Nanobody substitutions against Crossiella barstar

The nanobody covers a surface of barstar made of helices, a strand near the chain's end and adjoining loop residues. Alanines, valines and a phenylalanine lie there among charged side chains and accessible backbone. This barstar, from Crossiella, belongs to the family that inhibits the ribonuclease barnase.

Target sequence: MTPVEHVVDGSTLRTGRAALAAFAEALSFPDYFGGNLDALYDCLTDLSWLPAVEHHVHWTHAEVLRRNDPDAFAGISEVLADAVAANPLLTVRVTA

Starting binder sequence: EVQLVESGGGLVQAGGSLRLSCVASGINISTHIMAWYRQPPGNERDWVATIYRDRTKYADSVKGRFTVSRDNAKNTLYLQMNSLEPEDTATYYCWDQSLLIWGQGTLVTVSS

A model of the two together, with the target as the first chain:
């Protein structure tokens, strides 16, 4: 099975809202995505609209959000860690 | 000053074991998302394992052989590496994902 790679380019993501939108775009979240942390968790632990293979997500330039919206960075980071633990098909790398 | 300092690397024969340590100073890592990465010679850094609270996740290449853990009283992250193979040769880095900081790395060389 060939894993699918997804990149969330964080270089312009200065707010939690922008970052959540970027994850939704990178992973093709459905119309019901509510743009909040609970919705992010629900979508990441579902992924049923994508092929049933491993999904590798790489969030690059994450320092941009950490510097500009540290509470959003912390919240999104926690959701990513929780979702990866709950979804065997999901892995996430976060780099600055 | 915030620092992550890895230790425990060295030369080991295939099939052997090593335990790496990452001591944090200037920060408390007990609630942080912590990870190990490795950089084989001439290659990019690859994710190895992540620990957050009581949850762990491993790269497929190390599952069943490596165990990540931490000792909050010592503010230290560990990587227990068993059944080492020459392909595990790399510089191993401690990563604090909550702060986006790297340690300096510790070299592991696995000889056949």
């Amino acid at each position: 099975m060939t894993p699918v790679e997804h990149v969330v380019d964080g270089s312009t993501l200065r707010t939690g809202r922008a970052a959540l939108a970027a994850f939704a775009e990178a992973l093709s979240f459905p119309d019901y995505f509510g743009g909040n942390l609970d919705a992010l968790y629900d979508c990441l632990t579902d992924l049923s609209w994508l092929p049933a293979v491993e999904h590798h997500v790489h969030w690059t330039h994450a320092e941009v959000l950490r510097r500009n919206d540290p509470d959003a960075f912390a919240g999104i980071s926690e959701v990513l860690a929780d979702a990866v633990a709950a979804n065997p098909l999901l892995t996430v790398r976060v780099t600055a | 000053e915030v620092q992550l300092v890895e230790s425990g690397g060295g030369l080991v024969q295939a099939g052997g074991s090593l335990r790496l340590s990452c001591v944090a100073s200037g920060i408390n890592i007990s609630t942080h998302i912590m990870a190990w990465y490795r950089q084989p010679p001439g290659n990019e850094r690859d994710w190895v394992a992540t620990i957050y609270r009581d949850r762990t996740k491993y790269a497929d290449s190390v599952k069943g052989r490596f165990t990540v853990s931490r000792d909050n009283a010592k503010n230290t992250l560990y990587l227990q590496m068993n059944s080492l193979e020459p392909e595990d040769t790399a510089t191993y880095y401690c990563w604090d994902q909550s702060l986006l900081i790297w340690g300096q790395g510790t070299l592991v060389t696995v000889s056949s």

All structures and binding outcomes here are computed, not measured. Numbering runs sequentially along each chain and follows no antibody scheme. Each trial alters the template, meaning the best binder so far, which is initially the starting design.

1. K57L and W95I replace the binder's Lys57 in CDR2 and Trp95 in CDR3. The lysine rests against target Val84 and hydrogen-bonds to the backbone of Val84, Asn87 and Leu90, while the tryptophan bonds to the backbone of target Val94. Would dropping this pair mean missing a better binder? No, predicted binding declines sharply. The variant has no reliable pose, plausibly because neither new side chain can hydrogen-bond, though this trial cannot divide the blame.

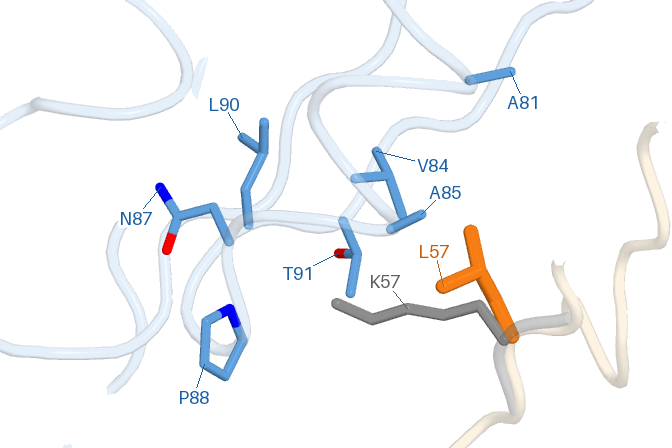
K57L, laid onto the template's pose near target Val84, Asn87 and Leu90, with the old side chain gray, the new one orange and target residues blue. Only one of the repeated predictions is pictured each time, with dashes for its possible hydrogen bonds; the text follows the consensus of the predictions, so the two can differ.

2. The binder's Leu100, in CDR3, nestles against target Ala62, Glu63, Arg66 and Phe73, all in helices, and the terminal Ala96. Is the L100F variant predicted to bind less or more avidly than the template? Far less avidly, so leucine stays. No convincing complex emerges, which suggests that a rigid aromatic ring fits this spot poorly.

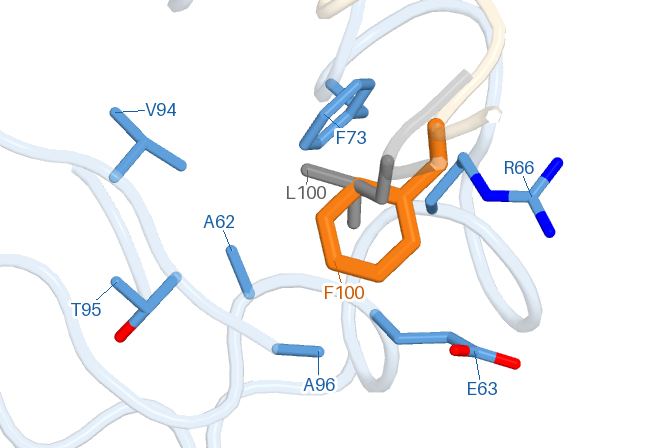
L100F among target Ala62, Glu63, Arg66 and Phe73.

3. The binder's Arg53, in CDR2, has no consistent contact with the target. Does R53Y make a weaker binder? No, predicted binding is about the same, and the template is kept. Tyrosine also finds no lasting partner, which probably explains the indifference. Binder Lys57 loses its hydrogen bond to the backbone of target Val84 at no evident cost.

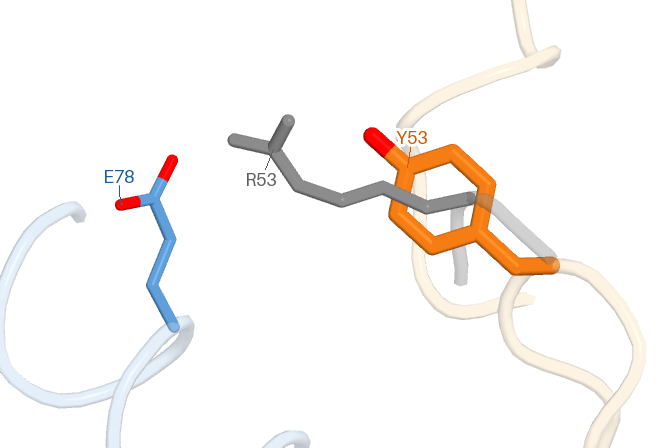
R53Y with target Glu78.

4. K57R changes the binder lysine that bonds to the target backbone at Val84, Asn87 and Leu90, and L100K changes the leucine against the target helices. Would leaving them out forfeit a better binder? No, modelled binding falls steeply, and the variant cannot be placed with confidence. Arginine may alter the hydrogen-bond geometry, or the new lysine may bring positive charge too near target Arg66, but neither is tested alone.

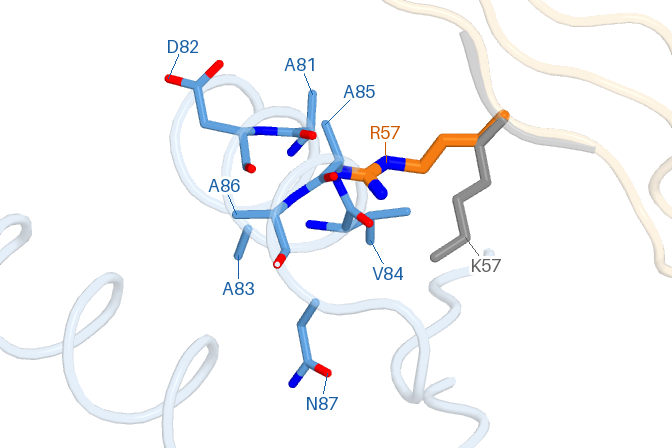
K57R, laid onto the template's pose near target Val84, Ala85 and Asn87.

5. L100I swaps the binder leucine touching target Ala62, Glu63, Arg66, Phe73 and Ala96 for its isomer. Should we expect looser or tighter binding? The prediction is much looser, and the template stands. No dependable pose is found. Since size and hydrophobicity hardly change, shape is the likely cause: isoleucine branches closer to the backbone.

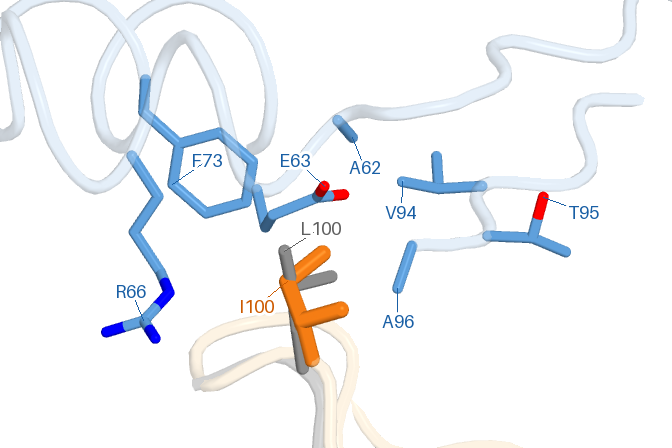
L100I among target Ala62, Glu63, Arg66 and Phe73.

6. Binder Trp95 hydrogen-bonds to the backbone of Val94 in the target strand. Does W95M weaken binding? Yes, it is predicted to, so tryptophan remains. The new contacts are uncertain. Methionine is hydrophobic but lacks both the flat ring system and its NH donor, and either loss could matter.

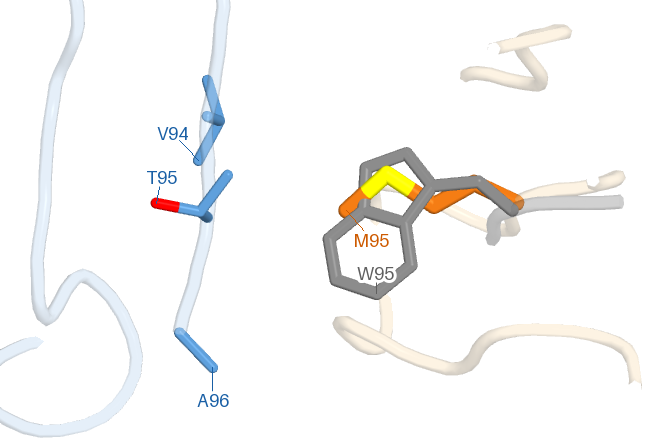
W95M beside target Val94, Thr95 and Ala96.

7. The binder's Ile33, in CDR1, lies against Ser77 and Ala81 on a target helix. Would discarding I33L mean missing a better variant? No, computed binding declines, and the template is unchanged. There is no settled pose to explain why, although moving the side chain's branch may spoil the fit among its present neighbours.

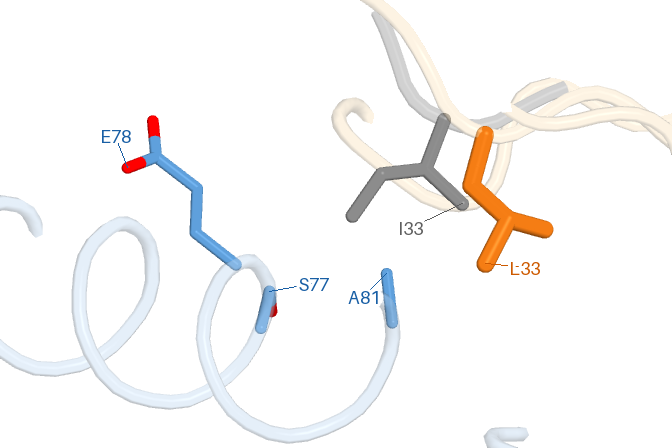
I33L beside target Ser77, Glu78 and Ala81.

8. L100W puts tryptophan where the binder's leucine meets target Ala62, Glu63, Arg66, Phe73 and Ala96. Does it bind less or more avidly? Far less avidly, by prediction, and it is set aside. As with phenylalanine, no clear binding arrangement appears, and the site probably cannot accommodate so broad a side chain.

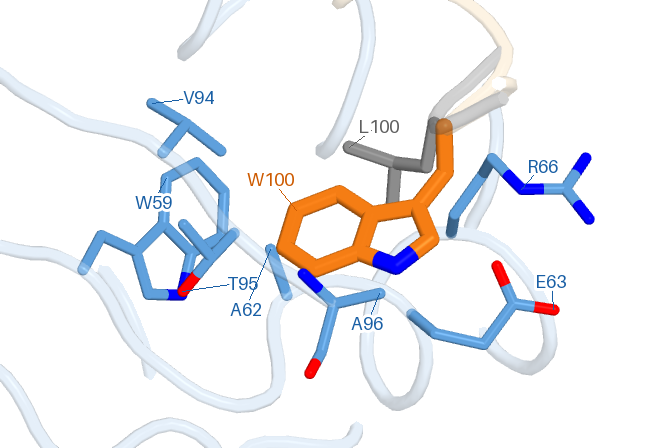
L100W, laid onto the template's pose near target Trp59, Ala62, Glu63 and Arg66.

9. K57L alone replaces the binder lysine that touches target Val84 and bonds to the backbone there and at Asn87 and Leu90. Is the result a weaker binder? Yes, it is predicted to be weaker, so lysine stays. The pose is unresolved, and the likely loss is the amino group that donates to backbone carbonyls. The decline is smaller than in trial 1, suggesting that W95I adds harm there.

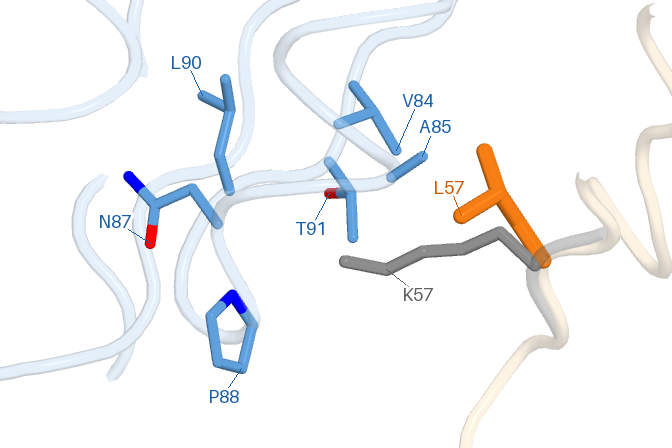
K57L, laid onto the template's pose near target Val84, Asn87, Pro88 and Leu90.

10. W95F puts a different aromatic in place of the binder tryptophan bonded to the backbone of target Val94. Would omitting it cost us a better binder? No, predicted binding drops, and it can go. No trustworthy pose results. Together with W95M, this suggests that the position needs the indole's donor or its particular shape, beyond simply a hydrophobic group.

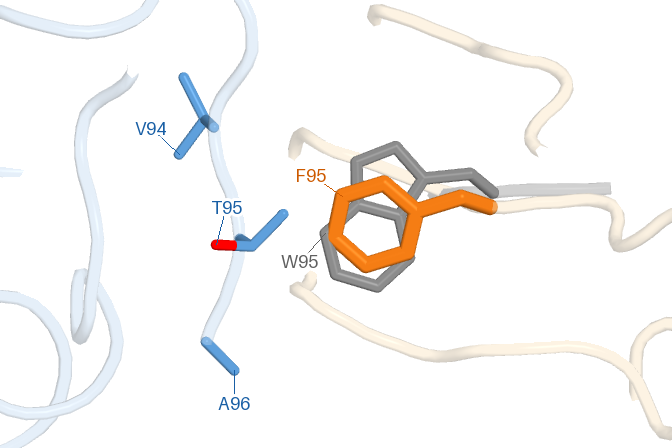
W95F beside target Val94, Thr95 and Ala96.

11. I33L and L100I together alter the binder's contact with target Ser77 and Ala81 and its contact with the patch around target Phe73. Is modelled binding weaker or stronger than the template's? Much weaker, so the pair is not adopted. The complex is again poorly defined. Each substitution is unfavorable alone, and apparently neither compensates for the other.

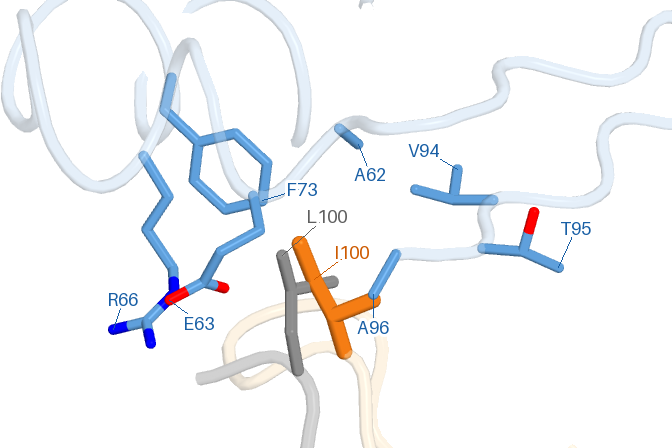
L100I, from the paired substitution, near target Ala62, Arg66 and Phe73.

12. The binder's Arg55, in CDR2, forms a salt bridge with target Asp82 and leans on Ala85. Does R55S make a weaker binder? No, it makes a stronger one by prediction, and this variant becomes the template. Ser55 still touches target Ala85, while binder Arg53 takes over the salt bridge to Asp82. The small serine may relieve crowding or repulsion between the arginines, letting the remaining one reach the acid.

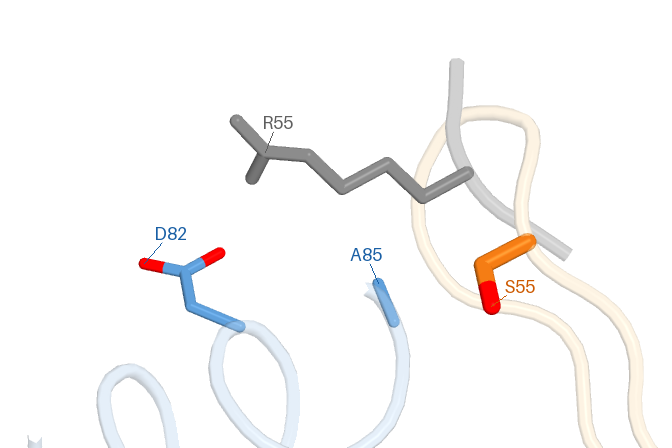
R55S beside target Asp82 and Ala85.

13. The binder's Leu99, in CDR3, only grazes target Arg66. Would passing over L99W mean missing a better binder? No, predicted binding falls far below that of the R55S template, which stays. Tryptophan makes equally little contact with Arg66, and binder Lys57 loses its hydrogen bond to the backbone of target Leu90. The added bulk may shift the binder, though the local contacts do not explain so large a decline.

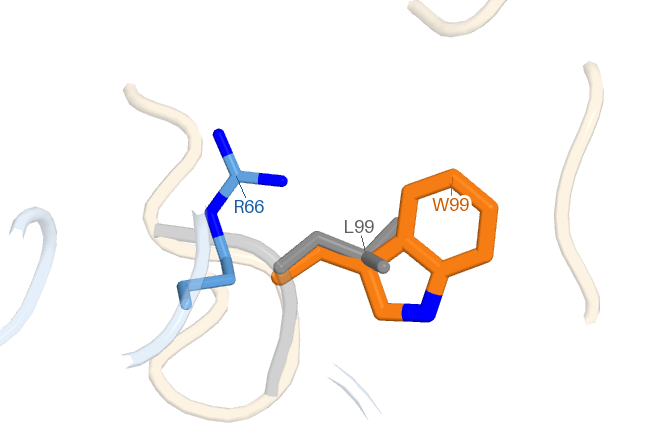
L99W beside target Arg66.

14. In this template, binder Lys57 sits against target Val84 and hydrogen-bonds to the backbone of Leu90. Is the K57N variant expected to bind less or more avidly? Less avidly, so lysine is retained. Asn57 merely brushes target Val84 and Thr91. Asparagine can donate hydrogen bonds, but it is probably too short to reach the same backbone.

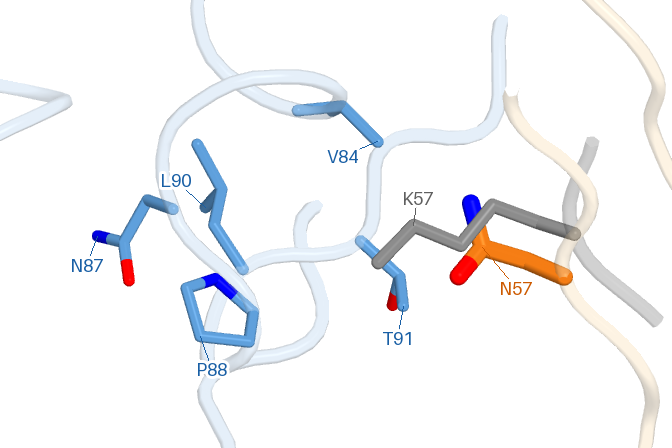
K57N near target Val84, Leu90 and Thr91.

15. With Ser55 in place, binder Leu100 still contacts target Ala62, Glu63, Arg66 and Phe73. Does L100I weaken this template? Yes, computed binding is far weaker, and leucine stays. As in trial 5, the binder finds no definite position, so the apparent need for leucine's shape survives the change in CDR2.

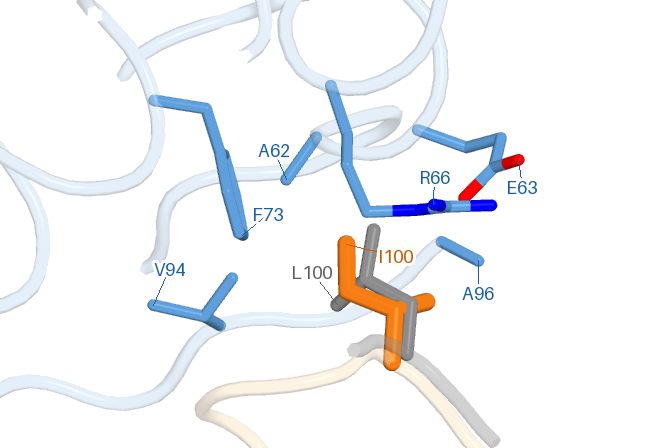
L100I near target Ala62, Glu63, Arg66 and Phe73.

16. I33L and Y52A replace binder Ile33, which touches target Ser77 and Ala81, and binder Tyr52 in CDR2, which also touches Ala81. Would dropping this pair mean missing a better binder? Yes, keep it: predicted binding is far stronger, and it becomes the template. Leu33 now meets target Ala81, Val84 and Val92, and Ala52 meets target Ala81, Val84 and Ala85. Binder Arg53 gains contact with target Ala85, and binder Ser55 hydrogen-bonds to the backbone of target Val84, while binder Lys57 no longer rests against that valine. Removing the tyrosine ring may let the helix settle closer and leucine reach the valines. I33L alone is unfavorable in trial 7, which suggests cooperation, but that template lacks Ser55 and Y52A is never tried alone, so the credit belongs to the pair.

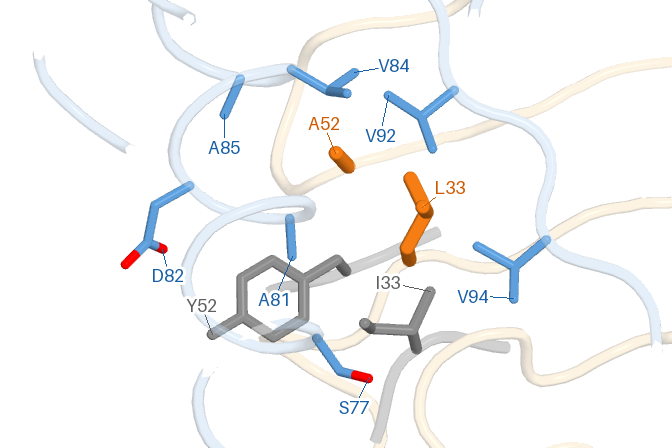
I33L and Y52A near target Ala81, Val84, Ala85 and Val92.

The best design overall carries I33L, Y52A and R55S, and is predicted to bind far better than the start, with a confidently modelled interface.

Final binder sequence: EVQLVESGGGLVQAGGSLRLSCVASGINISTHLMAWYRQPPGNERDWVATIARDSTKYADSVKGRFTVSRDNAKNTLYLQMNSLEPEDTATYYCWDQSLLIWGQGTLVTVSS

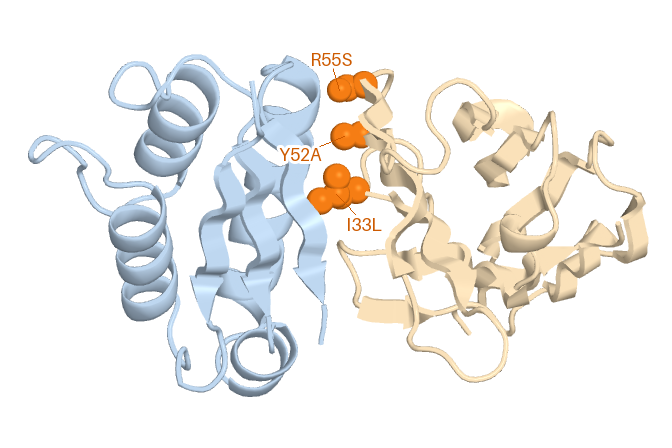
The whole final complex, with the target pale blue, the binder pale orange and the substituted side chains Leu33, Ala52 and Ser55 as orange spheres.

Against this target, the predictions favor closely fitted nonpolar side chains together with hydrogen bonds to its backbone. The patch formed by target Ala81, Val84, Ala85 and Val92 is best served by binder Leu33 paired with a small Ala52. Beside them, a small polar Ser55 bonds to the backbone and Arg53 pairs with target Asp82.

The predictions also favor a long donor, lysine, at binder position 57, which in the final design reaches the backbone of target Pro88 and Leu90. They favor binder Trp95 for the backbone of target Val94, and binder Leu100 for the helical site around target Phe73. Binder Trp47 and Gln97 also line the target strand, but no trial tests them.

The changes to avoid, on these predictions, are aromatic or beta-branched side chains at binder position 100 (and probably a positive charge), tryptophan at 99, shorter or nonpolar side chains at 57, and loss of the indole at 95.